The surface this nanobody covers on RecO, a DNA repair protein from Balneolaceae, is mostly helical, with strands on one flank and a loop on the other. It offers hydrophobic patches interspersed with charged side chains.

Target sequence: MITKTEAIVLRSVDFQESSLIVTLFTRKHGKVAVIAKGARRPKSKLAAFFVPGQILEAVIFMKETREVQTLSDVSYLLKLDNLRTDLEKMALSVTALELTSQIIHSHEPNEDLFQLLVKMLSWINDREHVSRIMFPYLQIRLADAAGVGLQPDTTISNDSGTESGSGYMNIESGTISEIAEGSESIRLTPLQFAFVRESLHSMNSGIFTLKLSQSELSELIEYLDRYFRYHFEGTRPRKSDAIFEQILKN

Starting nanobody: QVQLQESGGGLVQAGGSLRLSCTTSGFTFIIYTMSWFRQAPGEEREFVGAIYLLGSETDYADSVKGRFTISRDNAKNTFYLQMNSLKTEDTAVYYCARLPDGDIFDDFDVWGQGTQVTVSS

A model of the two together, with the target as the first chain:
């Protein structure tokens, strides 16, 4: 069956003498691996399409008996040339792509996640600079789009703990609250707690002006990495972690 | 500069057709949901329809379903409102808009200046 779909390039790897295996997040079919035959031949113009983060229209010959499908045709819907223009943009875009690849499933489309990733990549591409505070924001939003988003605690009315401003990320239950719950609760500083709560509901970019310290940001990123590892089987260290370590040392 | 410019308005008889255009500049058109609104004198702006990002999926107000069609041409950075079977109650100033999609990546809206559509009986 021949199908046409919008797609985001998650990753590509060399295959055989002249081909690429490309992992696509497709709008219509979820995660699909395709072979781009001859894409690495000297005369081919195909390899440029398969840089991670590019937004394509793909024509795919799909057979349900195969794990790797055949790419029949490709064109750009949006060419994002500026995702790799500095280390922070590279780290942020690669993080978004790697997390998405770890959480999406073959043959299961996710429209909310697809639209979110398009907007994230485009936003990163179009900015001159990006801020480190965007990393935990992306983690929180990707978790929500994946169906495992943190939920605010709905109990309450009392004075218990709210006025101190600190709270908990309860990994097992997937909640953000003033009360520790379950076996894996992480205490958050007042600024970390405020950031996570605002990230769940905020449409205001003012959240990026919160004055979290570098250690508070590093901790929060690590806590959210633990959250992903708990909820998604088979997660592995991201390549962006090495870039991230480089940014942190500077 | 982010800009939207409507064109194609005018006077038309009831039952007739008209095509409005919205030419966009200064932003990456294809990654936004683009919308049409209208406003009759003394009334609030009313949603007419939208075309969603990247694709061709559209949505319409009940009052125009089956009569109005939204489409776009990415090469021209332009999207269209095809209005068929026009009624006198379709008389309004029509606006194209780029509205936030519920995320901080899209945290402001942009409007065109409007184009008048007048449907005579």

Structures and binding outcomes here are all computed predictions, not measurements. Numbering is sequential along each chain and follows no antibody scheme.

At the start, the binder's I31 in CDR1 and L53 and L54 in CDR2 gather around target V118. In CDR3, D101 pairs with target K119, while I104 and F105 lie against target Y137 and its neighbours. Each variant is compared with the parent sequence, meaning the best design so far.

## Variant 1: I104L

For I104L, in CDR3, the prediction is that binding holds. Isoleucine rests against target Y137, M203, N204 and F208, whereas leucine turns to target K119, which binder I31 now also contacts. The new packing may offset the old, and the parent sequence stays as it is.

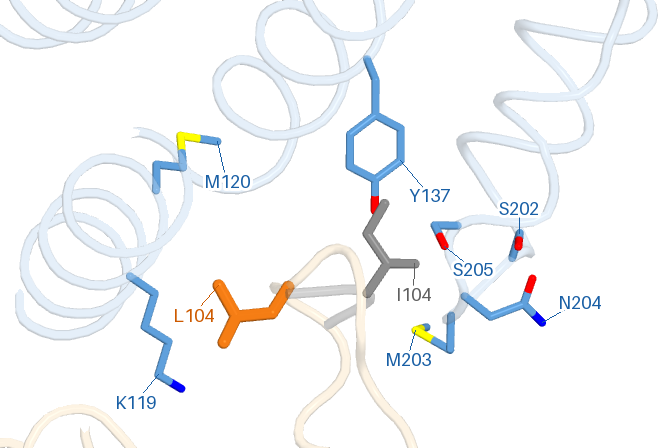
I104L near target K119, Y137 and M203, with the old side chain gray, the new one orange and target residues blue. Here and below, any dashes link polar atoms that lie close in one sampled model; the description keeps to bonds found in a majority of the models.

## Variant 2: D107H

D107H, also in CDR3, seems binding-neutral in the model. Aspartate only grazes target M203, and histidine hydrogen-bonds to that residue's backbone. Such a bond may do little more than replace one to water. The edit is not kept.

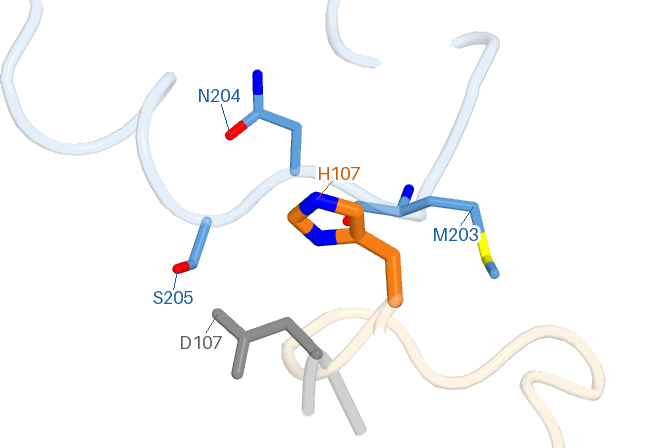
D107H beside target M203, N204 and S205.

## Variant 3: T28K

Under T28K, predicted binding to the target is better. This CDR1 threonine scarcely reaches target L78 and D126. Lysine lies along L78, hydrogen-bonds to target S122 and forms a salt bridge with D126. A long aliphatic stem with a charged tip appears well suited to spanning the strand and the helix. T28K enters the parent sequence.

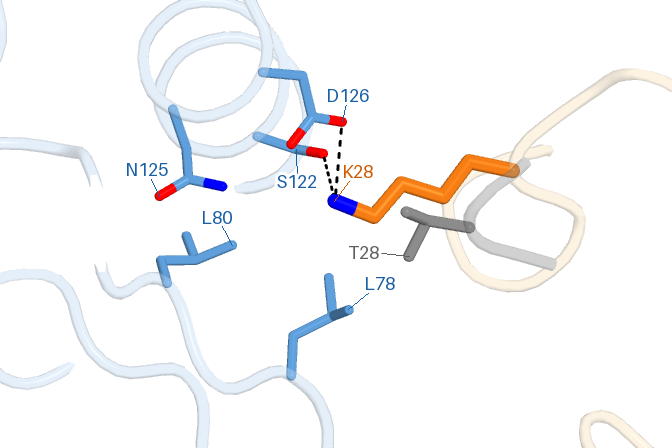
T28K with target L78, S122 and D126.

## Variant 4: D101F and F105D

With D101F and F105D together in CDR3, modelled binding worsens. F101 contacts target L116 and K119 but gives up the salt bridge to K119. D105 finds no steady partner where the ring lay against target M120, W123, Y137 and F208, and binder G102 loses its backbone hydrogen bond to target R141. Either the lost ion pair or an acid facing a hydrophobic patch could be responsible. Neither edit is kept.

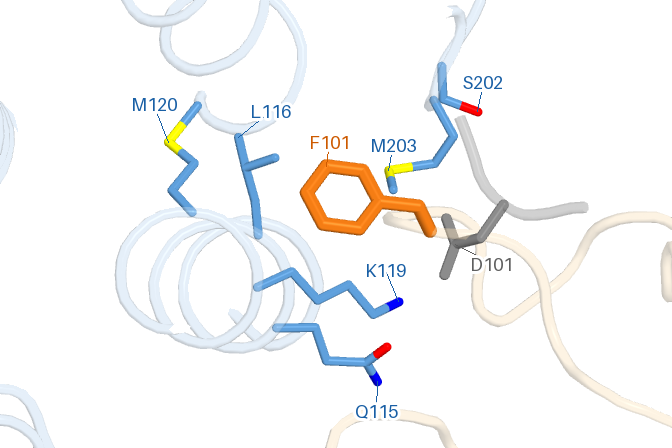
D101F near target L116 and K119.

## Variant 5: K28Y and L53H

K28Y with L53H seems to hurt binding in the model. Tyrosine leaves the lysine's partners for target E6, L77 and V118. In CDR2, histidine only brushes target Q115, where leucine covered target Q115, V118 and K119 and made a backbone hydrogen bond to target R27. The whole binder shifts, so the cost is hard to assign. The parent sequence stands.

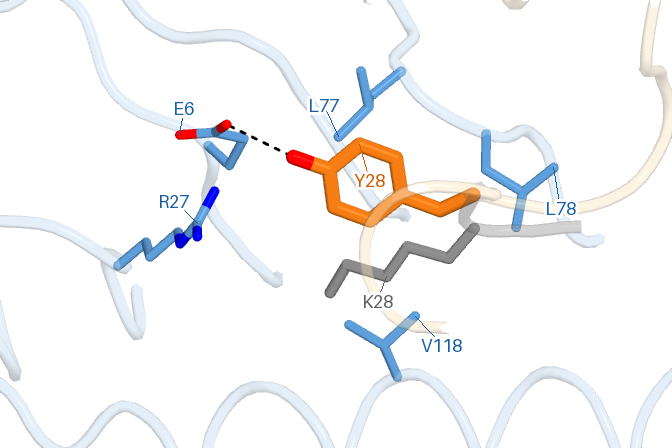
K28Y near target E6, L77 and V118, with the old binder superposed on the new pose.

## Variant 6: I30F and G55A

Under I30F and G55A, computed binding is far worse. In the parent sequence, I30 of CDR1 sits on target L78, and G55 of CDR2 skims target E6 and R27. The variant cannot be placed reliably, so there are no new contacts to read. Crowding by the ring or strain from replacing glycine is plausible but unproven. Both edits are dropped.

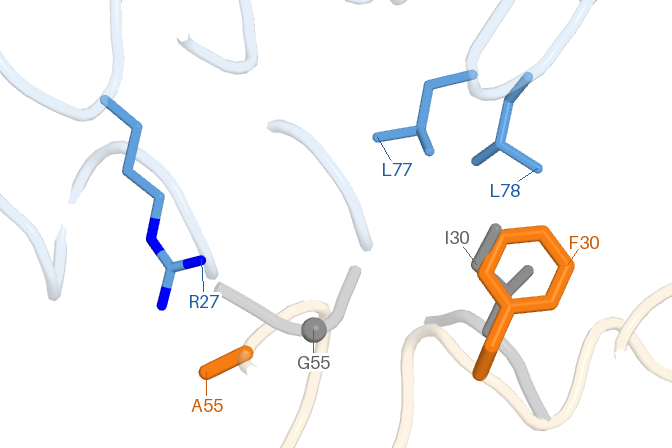
I30F and G55A with target R27, L77 and L78.

## Variant 7: K28N and D103V

For K28N with D103V, the prediction is that binding worsens. The shorter asparagine makes only glancing contact with target L78 and S122, and the salt bridge to target D126 goes. In CDR3, valine keeps contact with target L116 and adds K119, but loses the aspartate's salt bridge to target R141. Lost charge pairing is a likely cost, though neither edit is isolated. The parent sequence is unchanged.

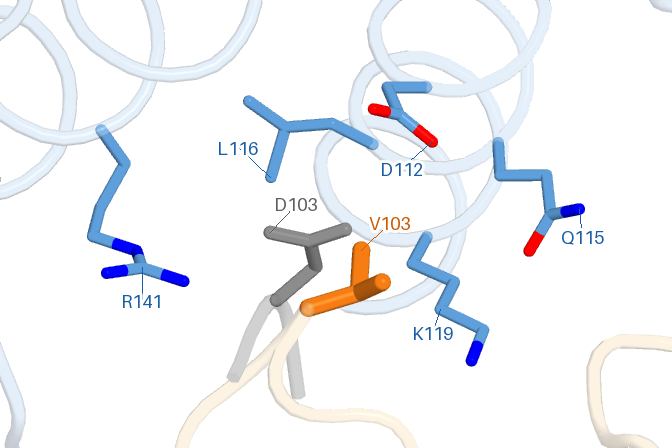
D103V among target L116, K119 and R141.

## Variant 8: I30L and T33L

The CDR1 pair I30L and T33L seems to hurt predicted binding severely. Beforehand, I30 leans on target L78 and T33 lies just within reach of target Q115. Afterwards the model settles on no dependable arrangement, so contacts cannot explain the loss. Neither edit carries forward.

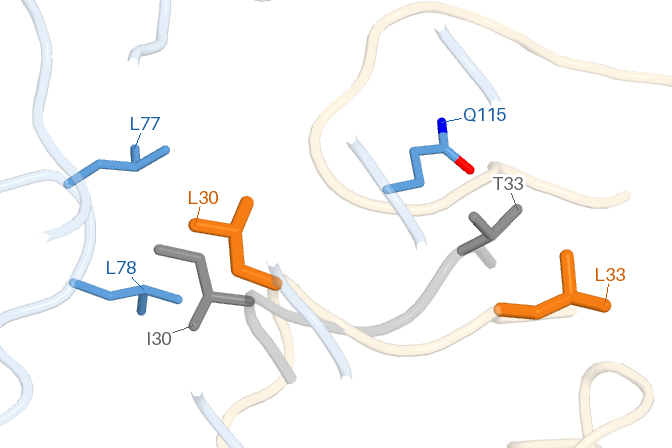
I30L and T33L with target L77, L78 and Q115.

## Variant 9: K28H

Under K28H alone, predicted binding is far worse. Histidine still meets target L78, but it offers target D126 a hydrogen bond in place of a salt bridge and no longer bonds to target S122. Binder I31, L53 and L54 also lose some packing. Lysine's reach and charge probably matter, although these changes do not fully explain so large a drop. K28 stays.

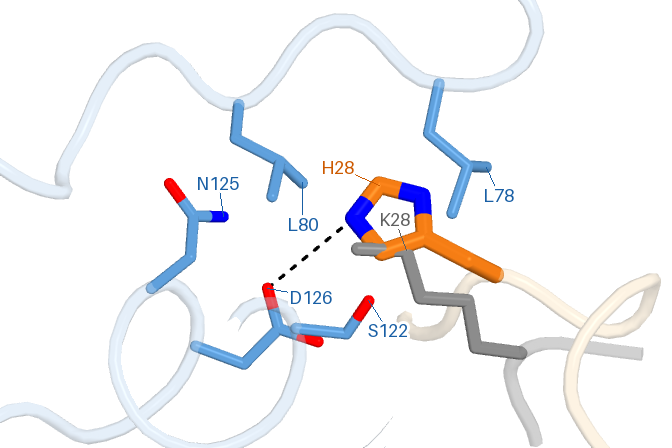
K28H with target L78, S122 and D126.

## Variant 10: I30L

With I30L by itself, modelled binding worsens. Leucine only skims target L77 and L78, where isoleucine packed against L78, suggesting that the position of the branch matters. Contacts in CDR3 also rearrange. The loss is milder than in variant 8, which implies that T33L added harm there. I30 is retained.

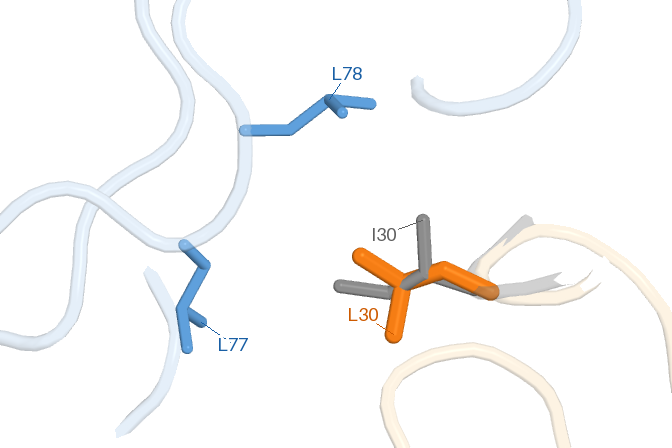
I30L beside target L77 and L78.

## Variant 11: Y52R and D103N

Y52R with D103N seems to help binding in the model. In CDR2, a tyrosine that hardly met target R27 becomes an arginine salt-bridged to target E111. N103 gives up the aspartate's packing on target L116 and its bridge to R141, merely grazing target K119 and M203. Elsewhere, binder S56 gains packing against target E6, and binder I104 a backbone hydrogen bond to target Y137. The new ion pair is a tempting explanation, but the edits are not tested separately. Both join the parent sequence.

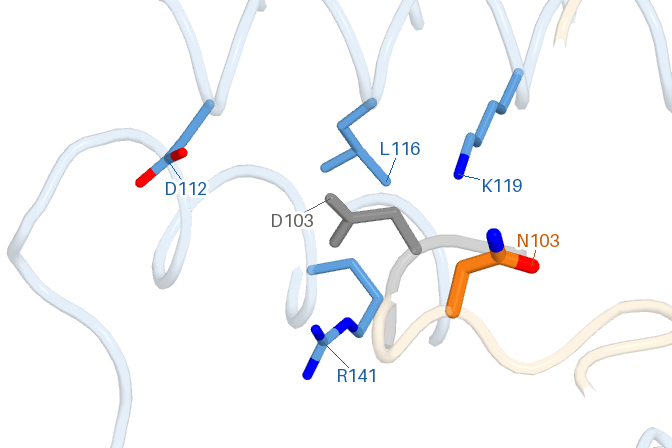
D103N near target L116, K119 and R141.

## Variant 12: L53N and E57D

Under L53N and E57D, both in CDR2, computed binding is worse. Asparagine hydrogen-bonds to target R27 and Q115 but forfeits leucine's packing across target Q115, V118 and K119. E57 rested against R27, whereas D57 sits near the like charge of target E6, and binder S56 loses its hold on E6. Binder R52 also comes close to the positive R27. Lost packing and repulsion probably outweigh the new bonds, and the pair is set aside.

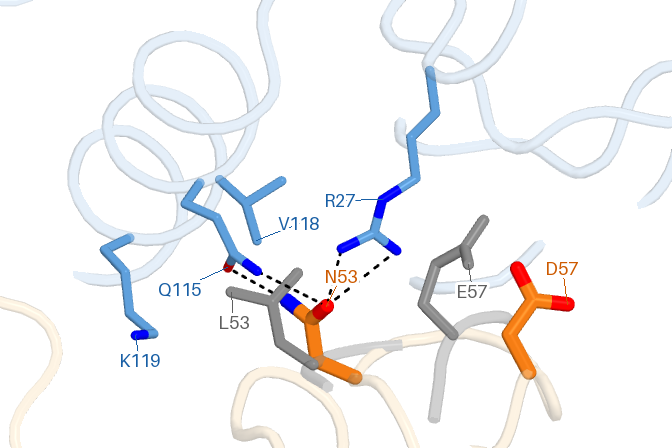
L53N and E57D with target R27, Q115, V118 and K119.

## Variant 13: R52N and D101E

For R52N with D101E, the prediction is that binding worsens. N52 reduces the salt bridge with target E111 to a hydrogen bond, while E101 preserves the bridge to target K119. That points toward position 52, but the longer acid may contribute, and binder L54 and S56 lose some packing too. The parent sequence stands.

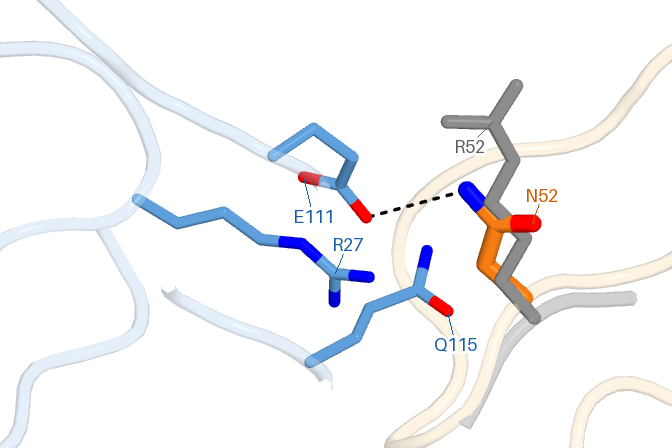
R52N near target R27, E111 and Q115.

## Variant 14: I30T and L54I

I30T with L54I seems to hurt modelled binding badly. In this parent sequence I30 touches target L77 and L78 only lightly, while L54 nestles among target E6, I55, F114 and V118. No trustworthy complex emerges for the variant. Isoleucine may fit that patch poorly, or threonine may unsettle CDR1, but there are no contacts to check. Both edits are discarded.

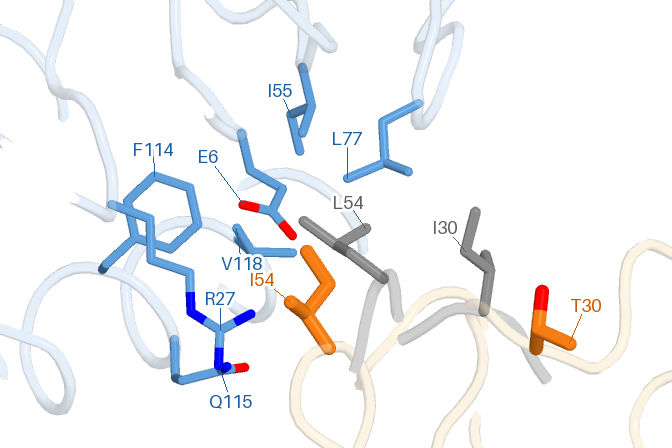
L54I and I30T with target I55, L77, F114 and V118.

## Variant 15: N103Y and F105V

Under N103Y and F105V, predicted binding is better. Where asparagine was barely engaged, tyrosine stretches over target D112, Q115, L116 and K119, with a hydrogen bond to D112 and a backbone hydrogen bond to target R141. F105 in this parent sequence packs only against target W123. Valine keeps that contact, adds target Y137, M203, N204, S205 and F208, and takes over the backbone bond to Y137 from binder I104.

Binder D106 now hydrogen-bonds to target M203 and S205 as well. Together, the edits may let CDR3 seat more closely between helix and loop. Both enter the parent sequence.

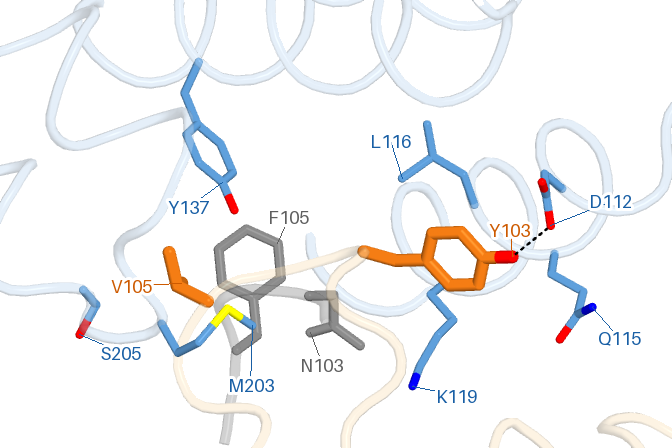
F105V and N103Y with target D112, L116, Y137, M203 and S205.

## Variant 16: L53P and V105F

With L53P and V105F, computed binding worsens sharply. The edits replace the leucine lying on target Q115, V118 and K119 and the valine fitted against target W123, Y137 and the adjoining loop. The resulting placement is too uncertain to interpret. Proline may distort CDR2, and the ring, tolerated earlier, may not suit the present CDR3. Neither is kept.

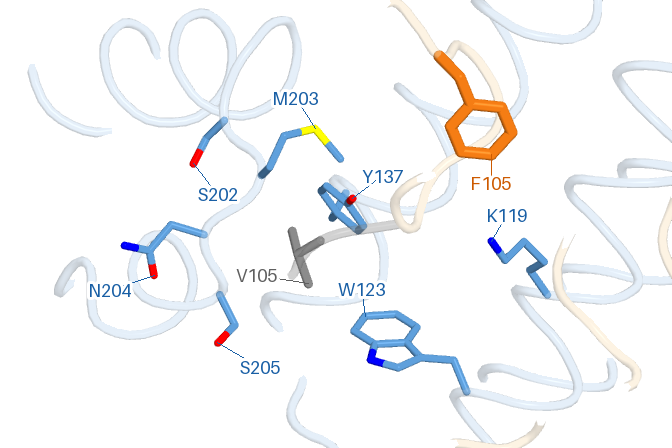
V105F near target W123, Y137 and M203, with the variant superposed on the earlier design's pose.

## The resulting design

Variant 15 is the best overall, with a confidently modelled interface and predicted binding far better than that of the starting nanobody. Its net edits are T28K, Y52R, D103Y and F105V.

Final sequence: QVQLQESGGGLVQAGGSLRLSCTTSGFKFIIYTMSWFRQAPGEEREFVGAIRLLGSETDYADSVKGRFTISRDNAKNTFYLQMNSLKTEDTAVYYCARLPDGYIVDDFDVWGQGTQVTVSS

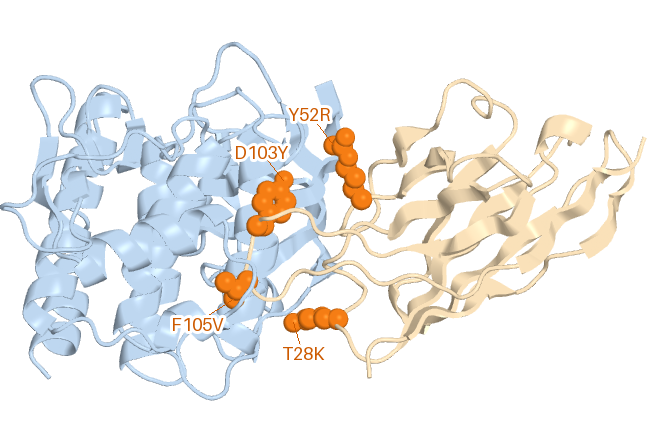
The whole final complex, target pale blue and binder pale orange, with side chains that differ from the start as orange spheres.

## What this surface wants

The predictions favor hydrophobic cover around target V118, supplied by binder I31, L53 and L54, with isoleucine at binder position 30 beside target L78. Around this they favor complementary charges: binder K28 for target D126, binder R52 for target E111, and an acid at binder position 101 for target K119. In CDR3, the preferred combination is a tyrosine at 103 lying along the helix, an aliphatic residue at 104, and a compact valine at 105 against target W123, Y137 and F208, with binder D106 bonding to the target loop.

They disfavor neutral replacements for binder K28 and R52, polar residues at 53 or 105, proline at 53, and an acid close to target E6, though much of that evidence comes from paired edits. Even conservative changes around binder positions 30, 33, 54 and 55 deserve caution, since shape appears to matter there as well as hydrophobicity.